Client: What is the starting design, and how does it sit on its target?

Consultant: It is a 65-residue minibinder against TsaE, a tRNA threonylcarbamoyladenosine biosynthesis protein from the Terrabacteria group. All structures and binding effects here are computed predictions, with no experimental measurements behind them.

Client: Here is the target sequence: MQLTTETEEETKTLAEGLAVALEAGDIISLTGDLGAGKTRFVQGLADGLGIKKPVTSPTFTIIKQYDDGRLPLYHFDVYRLNGPSDLRALGYEEYFFGDGITVIEWGDKINDLLPPDHLTIEFHRTTESVNRRTLVFTSRGQRSEQLKKVLEHE

And here is the starting binder: GLSEIEIILIQLFILFKKLLRKSFKEYKEQNPDSDDEEEEEFDEFMQNLNIIFYKFLKKLREAEQ

Backbone model:
Amino acid sequence: MQLTTETEEETKTLAEGLAVALEAGDIISLTGDLGAGKTRFVQGLADGLGIKKPVTSPTFTIIKQYDDGRLPLYHFDVYRLNGPSDLRALGYEEYFFGDGITVIEWGDKINDLLPPDHLTIEFHRTTESVNRRTLVFTSRGQRSEQLKKVLEHE
Amino acid sequence: GLSEIEIILIQLFILFKKLLRKSFKEYKEQNPDSDDEEEEEFDEFMQNLNIIFYKFLKKLREAEQ
């Protein structure tokens, strides 16, 4: 499934809406180049969860947790990791299999660790507009398929 | 899991929010003297809608038991 957003605000609104459907144990993997909209999408998820703290990518700290919304948000940025073994050393299981929502920027770097049921969102820039983004959704399992359907226009 | 009705309601909620943000943007363009306080109030209102809608879905799910 593919969607287009014309502004960062639209990207946030899409994520805000998806967040209404999220439940504990949901996993979202975000991929795409730097500046393609991944962190803006996470900000929208946080808004939809009622998180009031500012959301920034934890590029150096790898993991940041937000507890002030309706569910914990576990925000990962694995850009600087060499692969799955680095994330295993951090004890990722308590987040992925815990009581909150996990969102992983650069999640394709740790595909081997993603649970069978997860949603992947690929962010692409276009040549048509500096702000336009193409989002490609891939569901892996029944739960992620339902989450993907929430965003379908048909 | 999500029921078919819940999926449809969430899809409509996303569209509604998109249309609200569009209308607010048009209002700001027609009122360039307005301050940043209106944007903060609008964002808070939109965030409150997320919470209210989630509670509505939860009640709908409970009523169907």

Which residues meet?

Consultant: The binder lays two helices against a mostly helical surface. In the first, I7, I10, F13 and I14 cover the target's G17, V20, A21, K149 and V150. Binder Q11 hydrogen-bonds to the backbone of target K149 and E152, while binder K17 and R21 form salt bridges with target E16. In the second helix, Q47 and N50 bond to the target's backbone, and F53, Y54 and R61 meet target V20, R70 and E23, respectively.

Client: What happens in a candidate with the binder replacements L2T, K18R and Q47H?

Consultant: Predicted affinity is lower, so the starting design remains the parent sequence, the one we build on. T2 gains a hydrogen bond to target R143, and R18 only grazes the target. H47 rests against target G50 and K52 but loses glutamine's bond to the backbone of target I51. Binder N50 also loses its backbone bond. Those losses may matter, though no replacement is isolated.

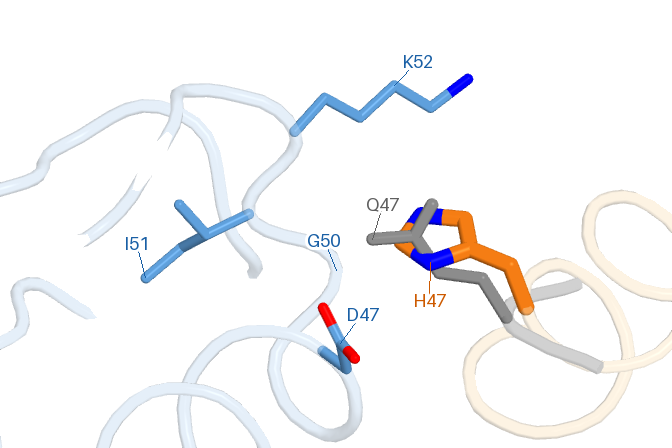
Q47H near target D47, G50, I51 and K52, with the old side chain gray, the new one orange and the target's residues blue. Only one of the repeated predictions is pictured each time, with dashes for its possible hydrogen bonds; the text goes by what most predictions agree on, which may be fewer bonds.

Client: And Q47R alone?

Consultant: That is expected to help, and it enters the parent sequence. Position 47 gives up its contacts with target G50 and I51 to lie against target D47, while binder I51 picks up G50. A positive side chain plausibly suits an acidic neighbour, although no salt bridge is modelled.

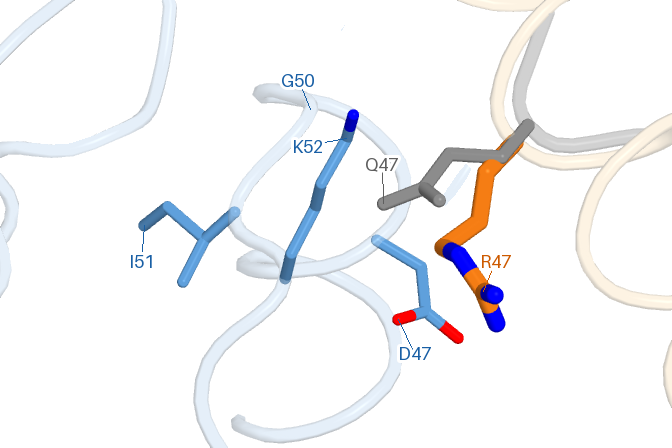
Q47R with target D47, G50, I51 and K52.

Client: What about I14A, R47Y and Y54Q?

Consultant: This is expected to be a much weaker binder, and it is dropped. Binder I14 covers target G17, R47 meets target D47, and Y54 leans on target R70. The candidate cannot be placed reliably, so its contacts are unknown. Glycine leaves room that alanine probably fills poorly, but any of the three could be responsible.

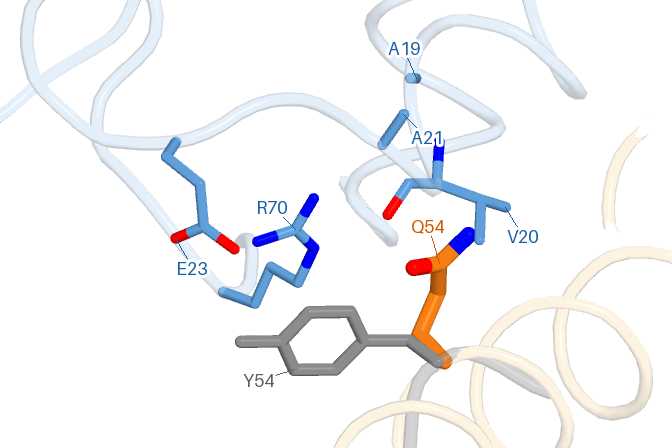
Y54Q, laid onto the earlier design's pose, with target A19, V20, A21, E23 and R70.

Client: How do L2I, F13N and R21M fare?

Consultant: Predicted affinity is far lower, and the parent sequence stays. No dependable complex emerges. The replacements alter the contact with target Q146, take an aromatic ring off target V20, and remove an arginine that bonds to target E9, T13 and E16. Both hydrophobic cover and charge pairing are at stake, and their shares cannot be separated.

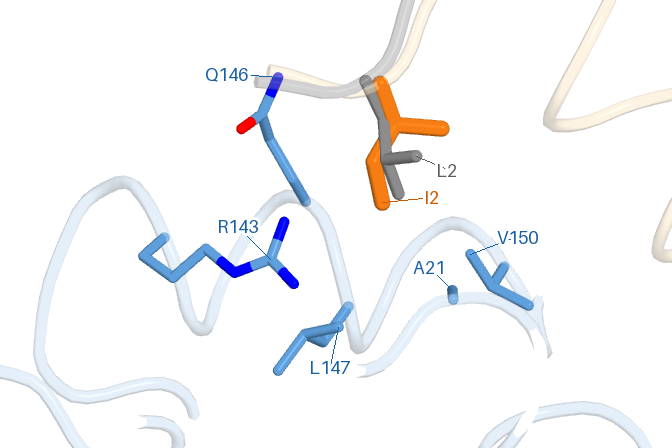
L2I with target A21, R143, Q146, L147 and V150.

Client: What does N50V do?

Consultant: It is expected to hurt, so it is not kept. Valine touches target E16 and G48, but its side chain cannot replace asparagine's hydrogen bond to the backbone of target D47. Binder R21 also loses its bond to target T13. The added nonpolar contact apparently does not repay these losses.

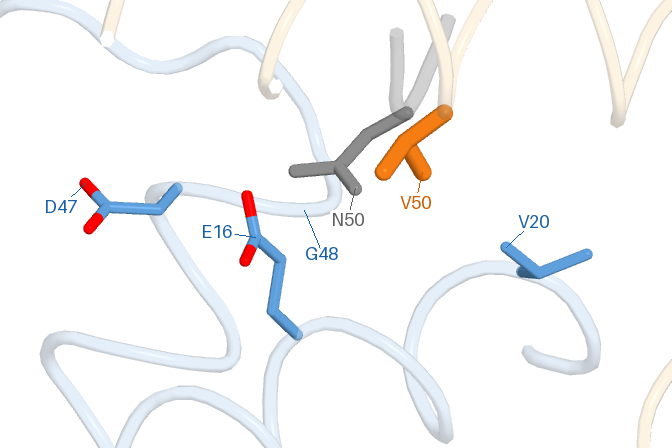
N50V with target E16, V20, D47 and G48.

Client: And Q11A?

Consultant: Predicted affinity falls sharply, and the candidate is set aside. Binder Q11 rests on target V150 and bonds to the backbone of target K149 and E152. Alanine is short and has no amide, and the candidate finds no trustworthy placement. As this is a single replacement, it points to Q11 as an anchor.

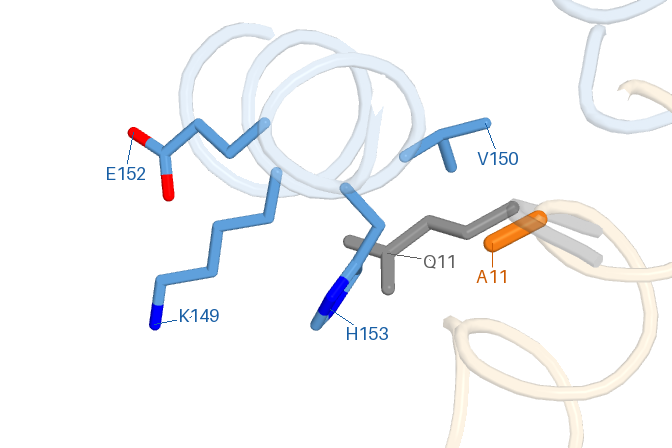
Q11A with target K149, V150, E152 and H153.

Client: What about N50L?

Consultant: It is expected to hurt greatly, and the parent sequence is unchanged. Like valine, leucine meets target E16 and G48 and forfeits the bond to target D47. Binder R47 and I51 lose their contacts too, suggesting that the longer side chain unsettles the second helix.

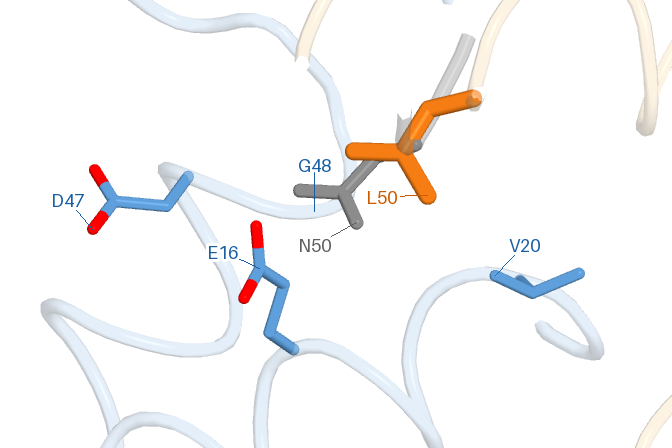
N50L with target E16, V20, D47 and G48.

Client: Suppose G1H, K17L and K18L come together?

Consultant: The result is expected to be a stronger binder, and all three join the parent sequence. K18 only skims target T13, whereas L18 sits against target E10 and T13. H1 makes light contact, as does L17, which gives up the salt bridge to target E16. Binder Y54 gains a hydrogen bond to target R70, and binder N50 loses its bond to target D47. Leucine's fit at 18 is a plausible cause, but it is not isolated.

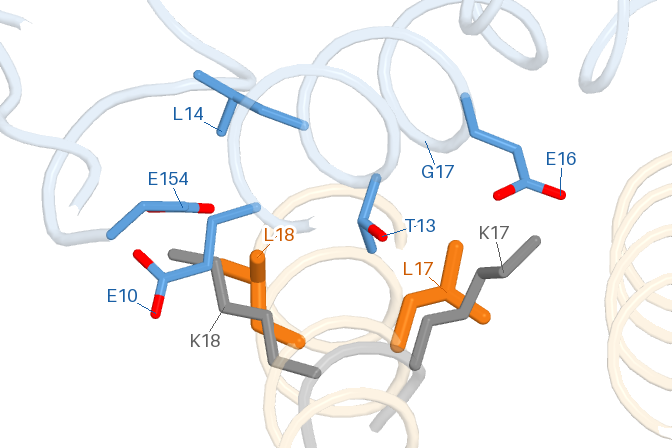
K18L and K17L with target E10, T13, L14, E16, G17 and E154.

Client: How about L2T, K25Y and R47Y?

Consultant: Predicted affinity is much lower, so none is carried forward. T2 again bonds to target R143, Y25 reaches target E9, and Y47 lies on target G50 in place of arginine's now faint contacts with target E16 and D47. Losing the positive charge may count, but these contacts do not explain so large a drop.

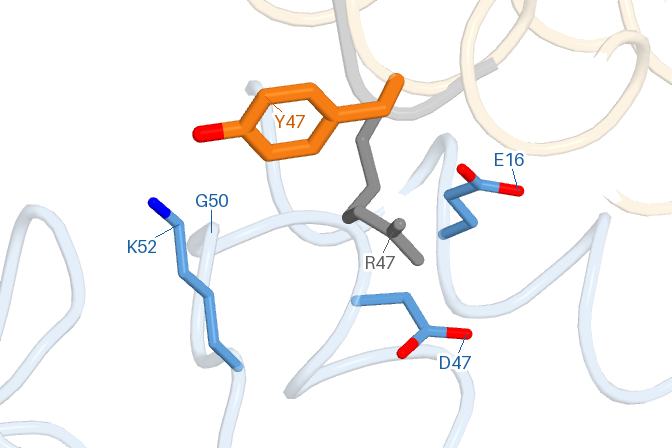
R47Y with target E16, D47, G50 and K52.

Client: And I10F?

Consultant: Predicted affinity is about the same, and isoleucine stays. Both side chains cover target V20, A21 and V150. Gains and losses elsewhere seem to cancel: binder I14 gains target V150, for example, while binder I7 loses it. This patch appears to accept either hydrophobic shape.

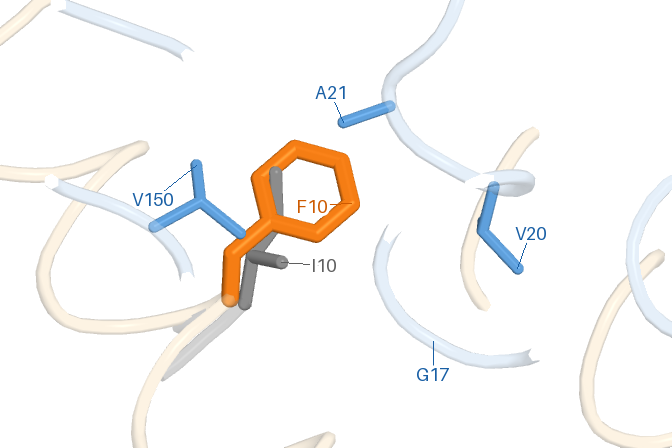
I10F with target G17, V20, A21 and V150.

Client: What does E44F bring?

Consultant: No appreciable change is expected, so it is not adopted. Binder E44 only brushes target K52, and phenylalanine finds no lasting partner. A hydrophobic ring presumably adds little without a surface to bury.

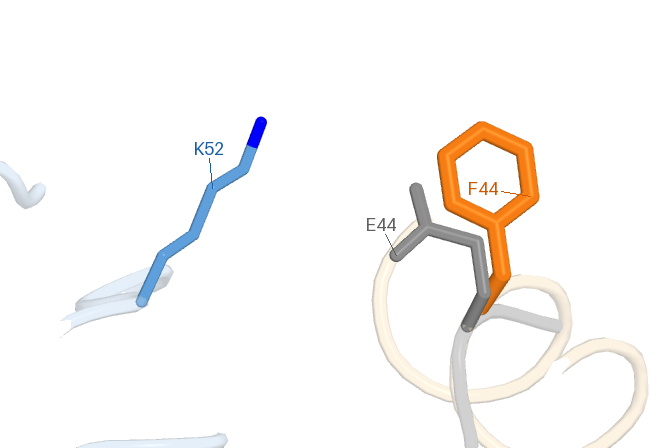
E44F with target K52.

Client: What about N50V in the current parent sequence?

Consultant: Here it is expected to help, and it is carried forward. Binder N50 now bonds to target E16 and touches target V20 and G48, while valine settles against E16 and G48, as it did earlier. The bond to target D47 is already gone, so valine may have less to sacrifice. Having leucine instead of lysine at binder position 17 may also suit it. The same replacement can reverse its effect when its surroundings change.

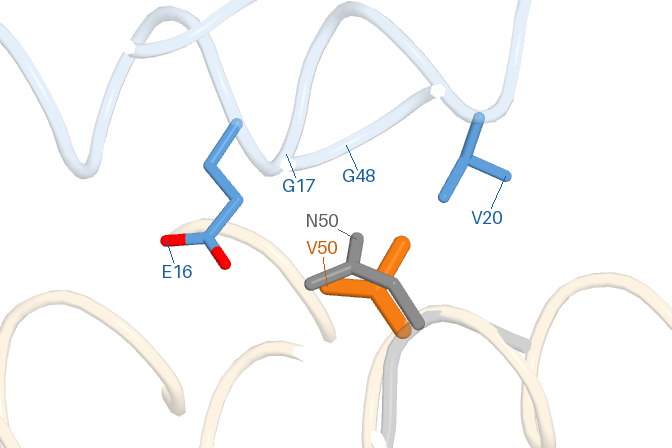
N50V with target E16, G17, V20 and G48.

Client: And Q11I, L17Q and L18T?

Consultant: These are expected to give a far weaker binder and are discarded. The model has no credible arrangement for the complex. Isoleucine cannot make Q11's bonds to the target backbone, threonine offers target E10 and T13 less nonpolar surface than L18, and L17 has only light contacts to lose. The result agrees with Q11A, though the other replacements may contribute.

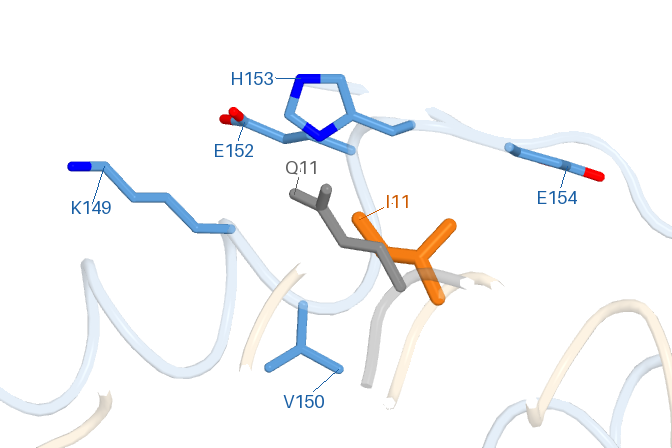
Q11I with target K149, V150, E152, H153 and E154.

Client: What happens with I51H?

Consultant: Predicted affinity hardly moves, and the parent sequence stands. Neither residue at this second-helix position keeps contact with the target in this background, which probably explains the indifference.

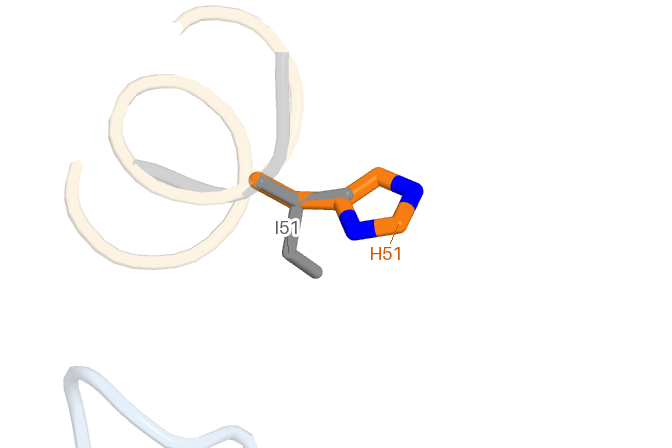
I51H, with no target residue close enough to draw.

Client: And P32G?

Consultant: It is expected to be neutral and is left out. Glycine is more flexible than proline, but this binder loop position makes no sustained target contact with either.

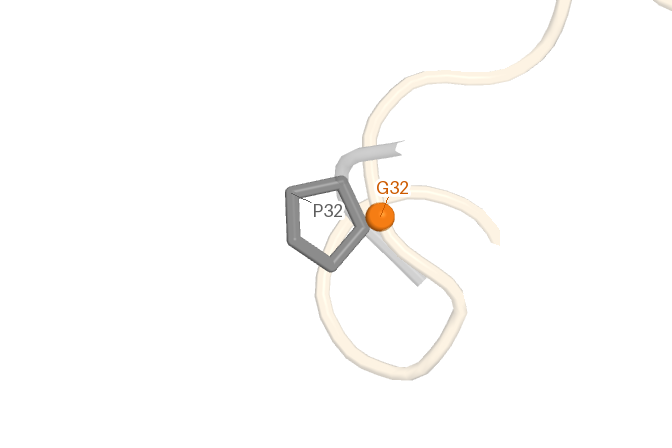
P32G, with no target residue near enough to show.

Client: How does L15R fare?

Consultant: It is expected to bind about as well, so leucine remains. Binder L15 touches target H153 and arginine lets go, suggesting that this peripheral contact contributes little.

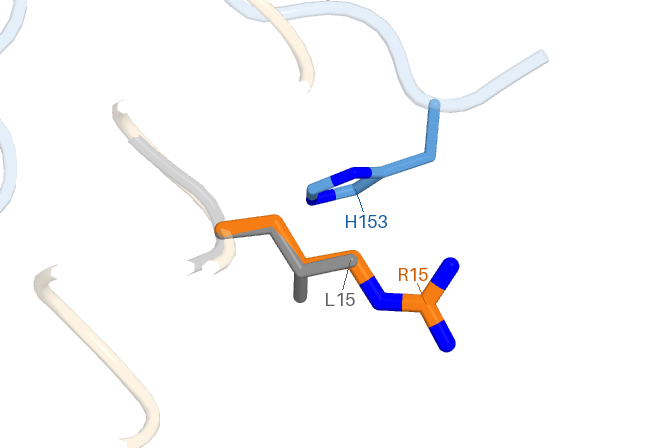
L15R with target H153.

Client: What about I7V, L18F and R21Y?

Consultant: Together they are expected to hurt, and they are not kept. V7 still meets target K149 and V150, and F18 adds target L14 to leucine's contacts. Y21 bonds to target T7 and touches target E9 and E10, but loses arginine's bond to target T13. Removing a positive charge beside those glutamates may outweigh the extra contact, though the cause is not isolated.

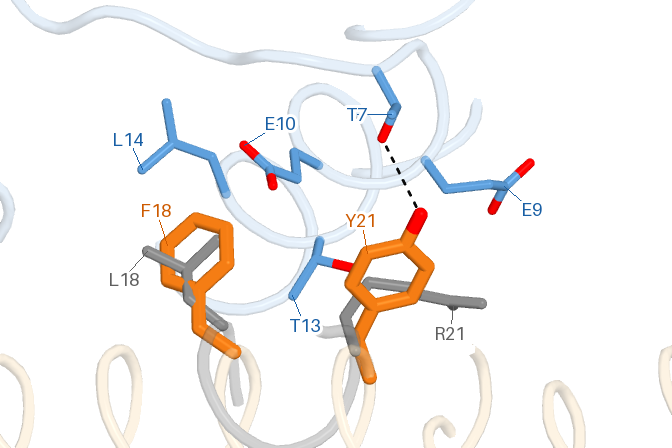
R21Y and L18F with target T7, E9, E10, T13 and L14.

Client: And R61M?

Consultant: Predicted affinity is essentially unchanged, and arginine stays. Binder R61 starts out salt-bridged to target E23 but only grazes it in this parent sequence, so methionine likely loses little by making no regular contact.

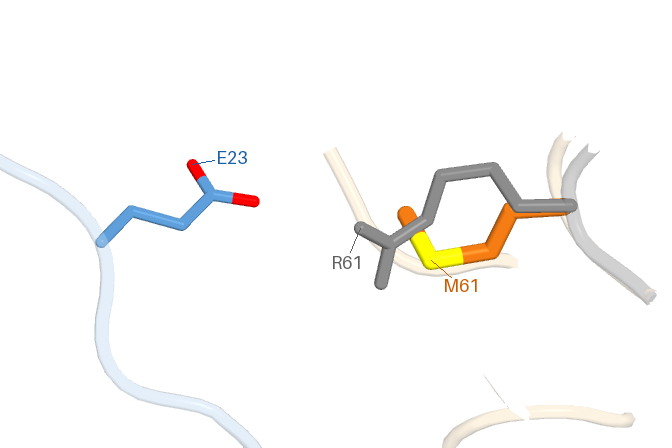
R61M with target E23.

Client: Which design is best overall?

Consultant: The one carrying G1H, K17L, K18L, Q47R and N50V. Its predicted affinity is far higher than the starting design's, and its interface is confidently modelled.

Its sequence is: HLSEIEIILIQLFILFLLLLRKSFKEYKEQNPDSDDEEEEEFDEFMRNLVIIFYKFLKKLREAEQ

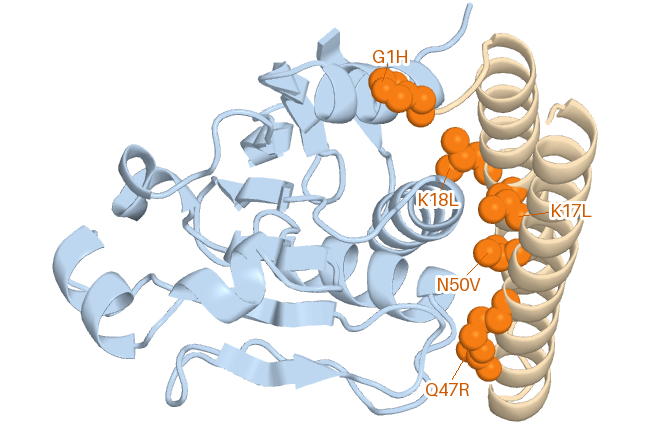
The whole final complex, with the target pale blue, the binder pale orange and the side chains that differ from the start as orange spheres.

Client: So what does this target want from a binder?

Consultant: The predictions favor glutamine at binder position 11, bonding to the backbone of target K149 and E152. Around it, hydrophobic side chains at binder 7, 10, 13, 14 and 53 cover the patch formed by target G17, V20, A21 and V150, with isoleucine or phenylalanine acceptable at 10. They favor arginine at 47 beside target D47, and compact valine at 50 once G1H, K17L and K18L are present. On evidence from combined replacements only, they also favor leucine at 18 and arginine at 21, facing target E9, E10 and T13, and tyrosine at 54 against target R70.

Binder positions 15, 32, 44, 51 and 61 tolerate the replacements tried without benefit. The predictions argue against removing Q11's amide and against leucine at 50, at least in the background tried. Tyrosine at 47 is suspect, since both candidates carrying it are predicted to bind much more weakly, though never with that replacement alone.